# Fitting a nanobody to tRNA pseudouridine synthase A

One valine in bacterial tRNA pseudouridine synthase A meets this nanobody in two ways, through packing and through backbone hydrogen bonds. It sits on a β-strand, with a lysine on either side. Every structure and outcome here is computed rather than measured, reflecting how a prediction model judges each variant's interface.

Target sequence: MRFLISITYDGTNFKGFQKQVKLRTIQGEIEKVLKRINNNQEVDLIASGRTDALVHAKEQKAHFDLTIKIKTYKLKQALNSYLPKDIYVNKVCEVSNNFHARYNVKEKTYEYVINMGEYNPLERNYIYQYNKLLNIKKIKKALKYLIGEHDFKAFVSADEKRNNYVRIINKVKIKKCKNKLMITFTGNGFLKHMIRNIIGVIILISEGKKETSYMNEILNNQNKNHFNITAPAGGLYLKKVRYKEEK

Starting nanobody: QVQLVETGGGLVQTGGSLRLSCKASGRSIIDYTMGWFRQAPGKERDFVAKIFGSNGFTTYADSVKGRFTISRDNASNMVYLLMNNLKPEDTAVYYCAAEPEVYYEDDEDDEDEYWGQGTQVTVSS

In silico complex, binder last:
């Protein structure tokens, strides 16, 4: 019987989502609880995508298979009663055995949050403490270059090997609330460090250290001496994962 | 500001075809995702189709896949919906919509979405 869960987590005390030997991970904690629920039989948790160490999620999606019979509301209660306080299951659905939480994704949304105001130590793990004003007009102009289908290899660390760096960014939203800037990226998938490196580039552009067209220069030049700032992981949230056509 | 005006609606028999047009003015649509929606009497507005400005990717509601085609002409600032094999269930007011690809909520010079006035499509049996 296959289930799909929606998960919120605070990434601060995790070494990422993907299970690693001897490291505290989101997948590791959830699989431990699922095994306990599933009569001590191993359960593989398959997420829509991995999040790096310190990265948060408002809505991570994952599927798994249980050999026991259990109602979804009871499964939610059992999961949340055993999980540590920094992970919470918001929803449990029964899904088809043909459903795949990674391969059936239509769209993902990430949000990056920046404090432009005075430093706040209470927020240091959740909001990038930039503590200076940002030039939103330059940022908007620079981000336009990223819309559509592109090879994003230049925004991934140099030693990351993949068969395909082509991704689609469908939409970017910029919201300002008091001294906080929230930038959301919606697309078909995002490469390791990709959003955090994009944020690093828009900081350089906002400061006037590079022209807005520098964003396009990076996309078109794979020789990689363009930048070396990666924004902090704690400002990044996996906000939404969508499996249906957008309305 | 973007203004959208739909044309091409009318009465057509089952199995027939219509082509809706949406003229955009005020700004180039190249930076917008354009879409068609419809509202039948007594029902909520439903998604029909959309086309992205930058990558040209299209999506369709399941009820219209294979029958409807959305397209855009950025030079003329036009969006089209070609509707083939029309059914009585397609009877509705059809609306053109625009959503900026990069949107800033603090609203100096753009909105999160724009809508046209609608054009009536009636499919008779």

Numbering runs sequentially along each chain, without an antibody scheme. The valine is target V172, and the binder's CDR3 loop pairs its backbone with that residue and target I174. All changes are made in the binder, and each candidate is built from and compared with the best design so far.

## CDR2 and the approach to the strand

Problem: How does F52→I/N55→F affect the thermodynamic favourability of binding?

Solution: It is predicted to go down. In CDR2, F52 rests against target N170, while N55 grazes target G148 and E149. The candidate cannot be placed reliably, so its contacts offer no explanation.

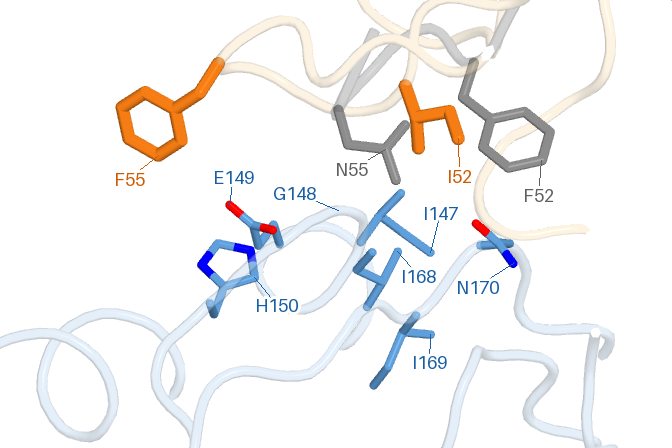
F52→I/N55→F near target G148, E149 and N170, with old side chains gray, new ones orange and target residues blue. In every panel, a dashed line is a polar contact in that particular model; some don't hold up in repeat predictions, and the text doesn't count them.

Problem: Is binding lost with F52→Y/T59→G?

Solution: Yes, predicted binding declines. Tyrosine adds a hydroxyl to the ring beside target N170, and glycine removes a CDR2 side chain with no lasting target contact. No dependable arrangement emerges, and either change could be responsible.

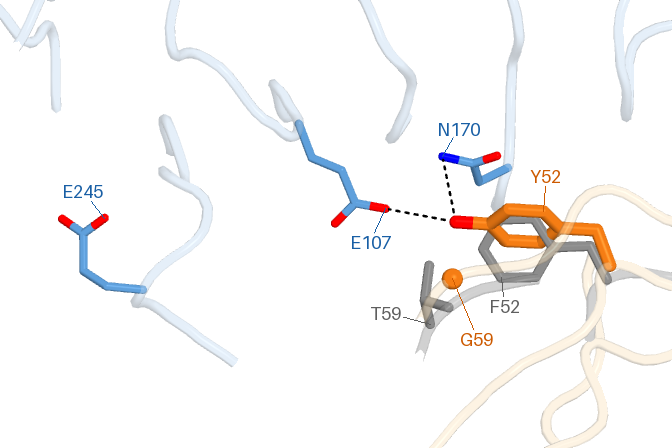
F52→Y/T59→G with target E107, N170 and E245.

Problem: How would T58→K/P100→S change the interaction with the target?

Solution: It is expected to strengthen it. Binder position 58 makes no steady contact before or after. In CDR3, P100 only brushes target K171, whereas S100 hydrogen-bonds to it through its own backbone. Removing proline's constraint may let the loop settle, although the binder loses K50's salt bridge to target E246 and Y103's packing against target K173. Both changes are carried forward.

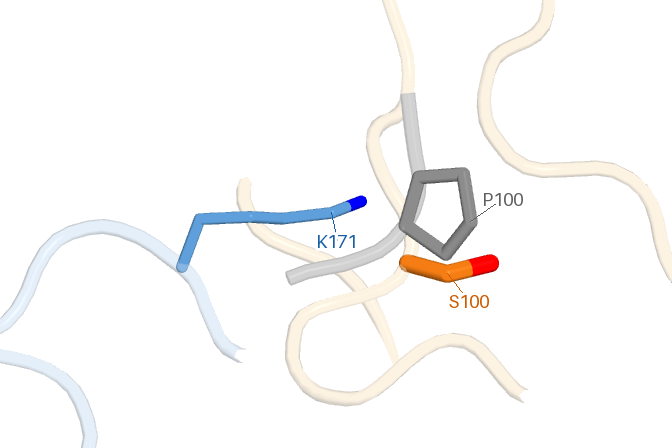
P100→S beside target K171.

## The CDR3 strand and its flanks

Problem: Does binding survive E101→D/Y104→D intact?

Solution: No, it is predicted to weaken. Binder D101 retains the contacts with target I147 and V172. Binder Y104 covers target I136 and I174, but D104 leaves them for a salt bridge with target K140. That trade probably costs more than it repays, even with new contacts between binder D106 and target K176.

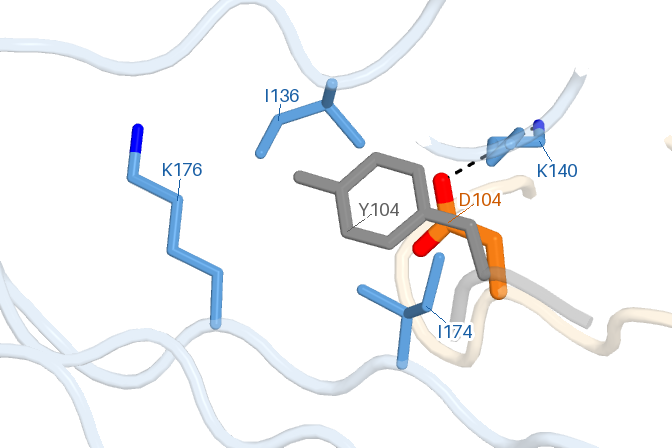
Y104→D among target I136, K140, I174 and K176.

Problem: What is your verdict on F57→V/D106→G: a help, a hindrance, or neither?

Solution: Neither, really, as modelled. Binder F57 lies against target E149 and I168, while valine scarcely reaches E149. Binder G106 gives up a faint touch on target K176, and binder D31 gains packing against target K144. The surrendered contacts seem dispensable, but the best design so far stays unchanged.

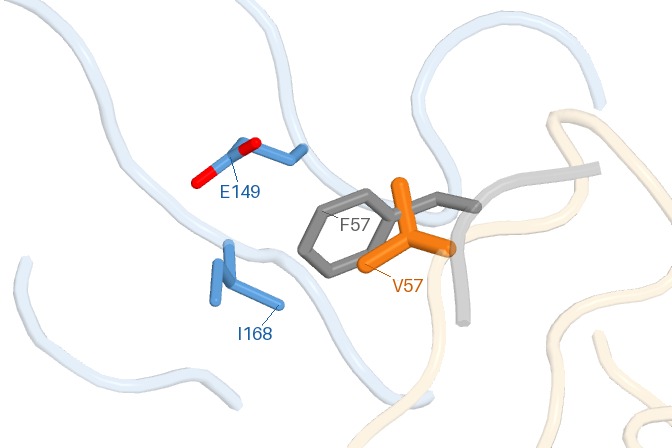
F57→V beside target E149 and I168.

Problem: What happens to the favourability of binding with D31→L/Y103→G?

Solution: It is predicted to fall sharply. In CDR1, D31 forms a salt bridge with target K144, and binder Y103 pairs its backbone with target V172 and I174. The candidate's placement is uncertain. Leucine cannot supply the charge, and glycine may make the strand too flexible.

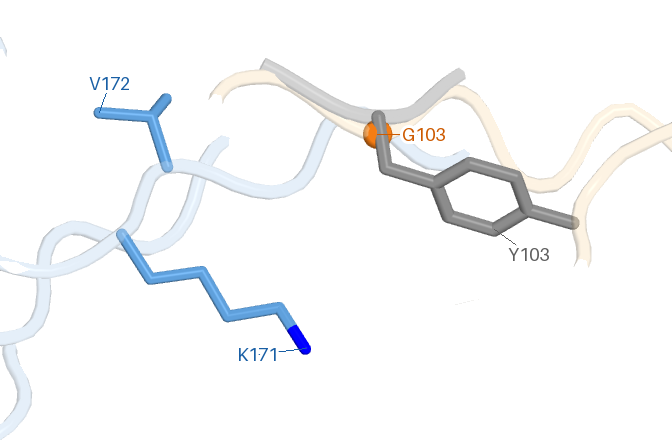
Y103→G beside target K171 and V172.

Problem: Is binding lost with S54→Y/V102→Y?

Solution: Yes, computed binding declines steeply. Binder S54 hydrogen-bonds to the backbone of target I147. Binder V102 nestles among target K140, L143, K144, I147, V172 and I174, a pocket of hydrophobic side chains and lysine stems. Tyrosine may overfill it, though no trustworthy structure confirms this.

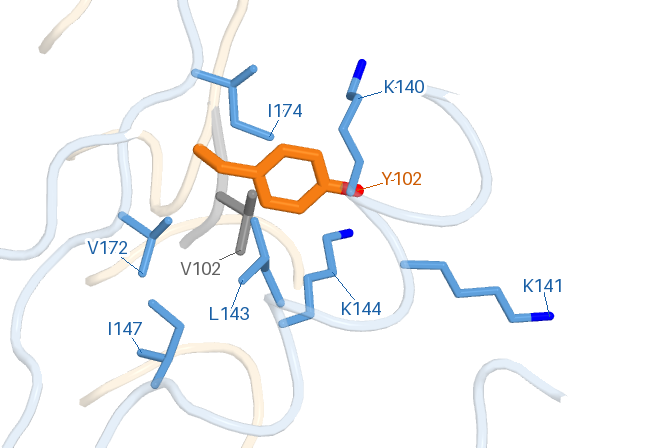
V102→Y among target L143, K144, I147, V172 and I174.

Problem: How would V102→I/Y104→P alter the interaction?

Solution: It would weaken it greatly, by prediction, leaving no clear binding position. Isoleucine adds bulk where valine fills the pocket. Proline removes the ring covering target I136 and I174 and may distort the paired strand. Their effects cannot be separated.

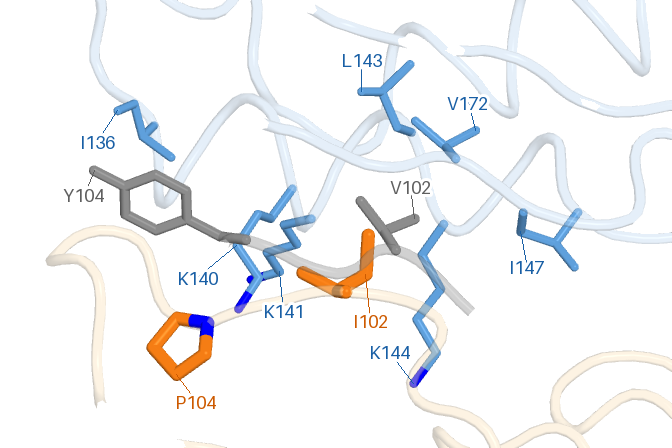
V102→I/Y104→P laid onto the earlier design's pose, near target I136, L143, I147 and V172.

Problem: Does binding come through Y103→H/D112→Y intact?

Solution: No, modelled binding weakens. Binder H103 keeps the backbone pairing. Binder D112 forms salt bridges with target K171 and K173, whereas Y112 offers packing and a hydrogen bond to K171. Binder S100 also loses its bond to that lysine. The lysine pair plausibly prefers an acidic partner.

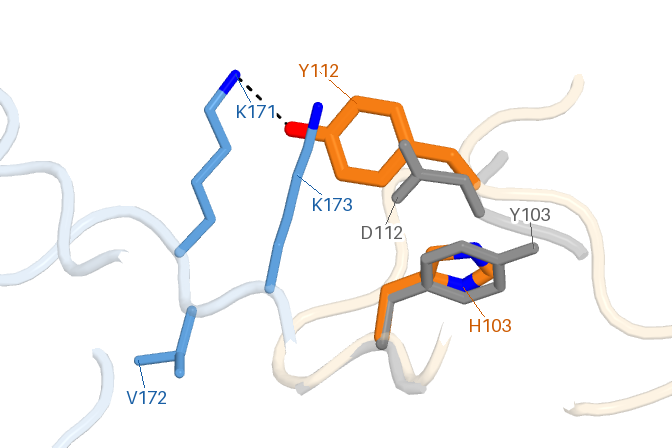
Y103→H/D112→Y beside target K171, V172 and K173.

Problem: Is D31→I/Y104→T a help, a hindrance, or neither?

Solution: A large predicted hindrance. Isoleucine cannot form a salt bridge with target K144, and threonine offers much less surface than tyrosine to target I136 and I174. Both losses may matter, but the new contacts are unresolved.

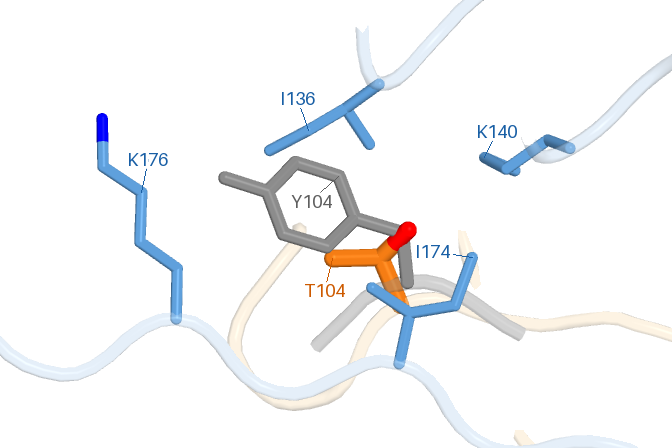
Y104→T near target I136, K140 and I174.

Problem: How is the favourability of binding affected by T33→P/Y104→G?

Solution: It is computed to drop a long way, with no reliable complex to inspect. Binder T33 only skims target I147, though proline could reshape CDR1. Glycine leaves no side chain to cover target I136 and I174, again suggesting a role for the ring.

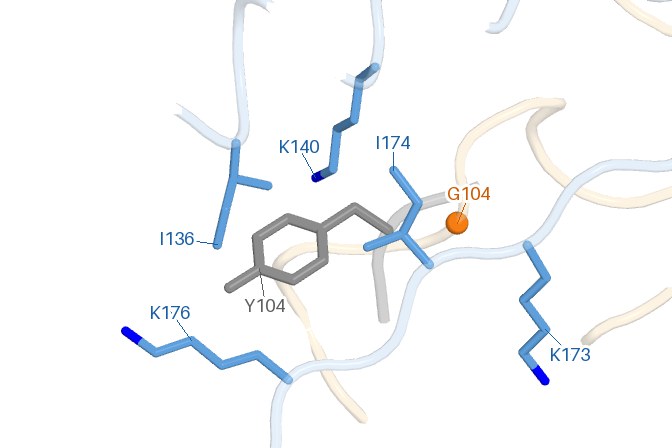
Y104→G near target I136, I174 and K176.

## The target loop facing CDR2

Problem: Is binding lost with F52→Y/Y104→D?

Solution: Yes, it is expected to decline. Binder F52 now lies against target I147, G148 and I168, and tyrosine exchanges the I168 contact for a hydrogen bond to target N170. Binder D104 again abandons the isoleucines for target K140, which loses its salt bridge to binder D107. The new polar contacts apparently fail to replace hydrophobic ones.

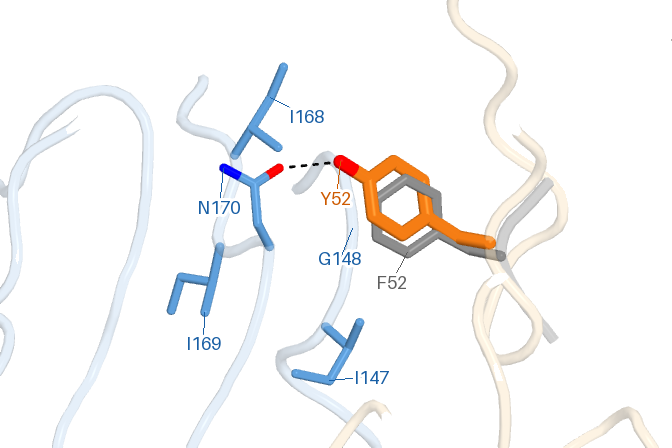
F52→Y among target I147, G148, I168 and N170.

Problem: What would N55→H/Y103→L do to the interaction?

Solution: It is predicted to weaken it greatly. Binder position 55 moves its hydrogen bond from the backbone of target E149 to that of I147 and leans on target G148 and H150. Binder L103 keeps the strand pairing and touches target K173, while binder D110 replaces D107 opposite target K140. These contacts do not explain so large a loss.

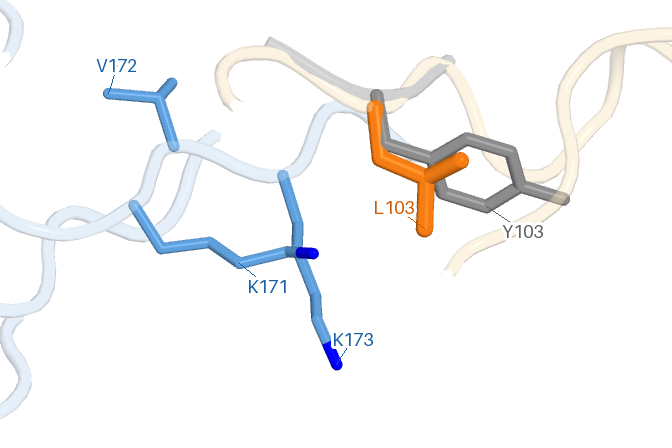
Y103→L beside target K171, V172 and K173.

Problem: Does binding survive I30→T/S54→G intact?

Solution: Yes, and it is predicted to improve. Binder position 30 grazes target K144 either way. Binder G54 gives up serine's hydrogen bond to target I147, while framework D62 gains a salt bridge with target K106. Glycine might ease the CDR2 turn, but neither change can be credited alone. Both are carried forward.

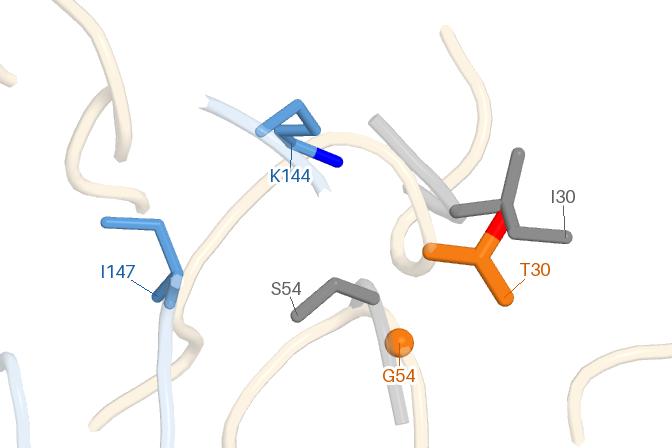
I30→T/S54→G near target K144 and I147.

## The acidic residues of CDR3

Problem: How does E99→D/E101→Y affect the thermodynamic favourability of binding?

Solution: It goes down markedly in the prediction. Binder D99 keeps the salt bridge to target K171. Binder Y101 preserves packing and backbone pairing but loses glutamate's salt bridge to target K144. Binder F37 and D62 also lose contact with target K247 and K106, respectively, so lost charge and a shifted fit may both contribute.

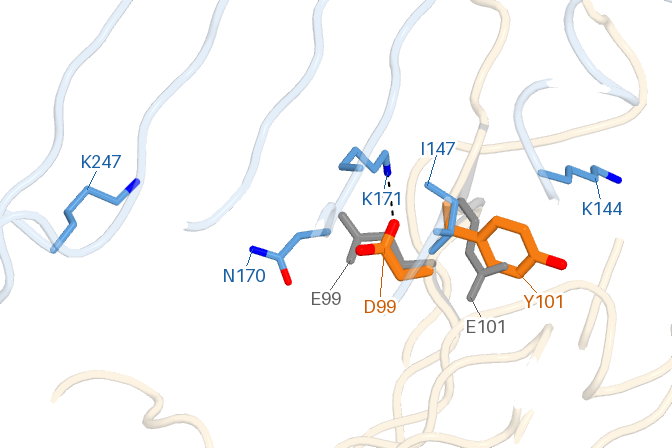
E99→D/E101→Y with target K144, I147, K171 and K247.

Problem: Would you call S100→R/E105→D a help, a hindrance, or neither?

Solution: A hindrance, as modelled. Binder R100 loses the backbone hydrogen bond to target K171 and brings positive charge near that lysine. Binder D105 keeps its contacts with target I174 and K175 and adds a salt bridge to target K173. That gain seems insufficient, and the contacts of framework F37 and D62 disappear again.

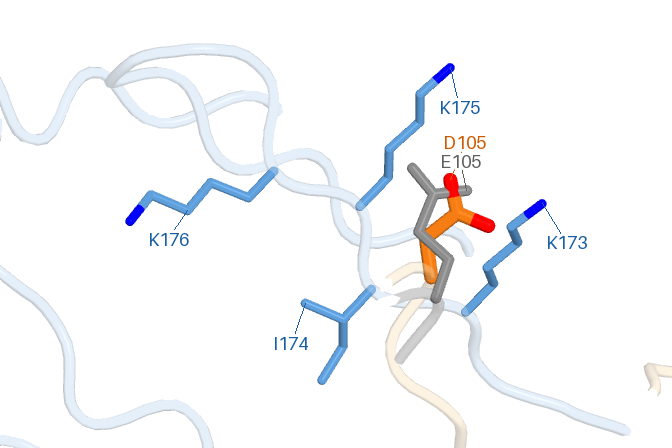
E105→D beside target K173, I174 and K175.

## The whole interface

The best design overall carries I30→T/S54→G/T58→K/P100→S. Its interface is confidently modelled, and it is predicted to bind far better than the starting nanobody.

Final sequence: QVQLVETGGGLVQTGGSLRLSCKASGRSITDYTMGWFRQAPGKERDFVAKIFGGNGFKTYADSVKGRFTISRDNASNMVYLLMNNLKPEDTAVYYCAAESEVYYEDDEDDEDEYWGQGTQVTVSS

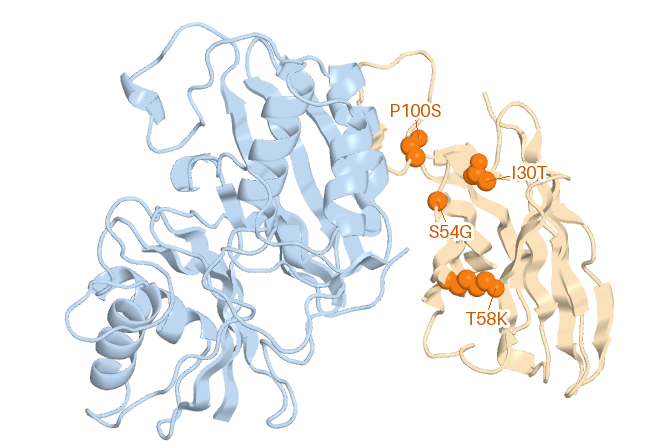
The final complex, with the target pale blue, the binder pale orange and side chains that differ from the start as orange spheres.

The predictions favour a CDR3 strand whose backbone at positions 101, 103 and 105 pairs with target V172 and I174. Along it, they prefer compact V102 in the pocket, tyrosine at 103, and aromatic Y104 over target I136 and I174. Acidic binder residues E99, E101, D107 and D112 meet the surrounding target lysines, and binder F52 supplies a nonpolar ring beside target I147 and I168. Small residues suit binder positions 54 and 100, while 57 and 106 appear tolerant.

Because the changes come in pairs, each preference remains an inference. Together, the predictions argue against enlarging binder V102, putting glycine or proline into the paired strand, removing acids that face lysines, or trading hydrophobic cover for an extra polar contact.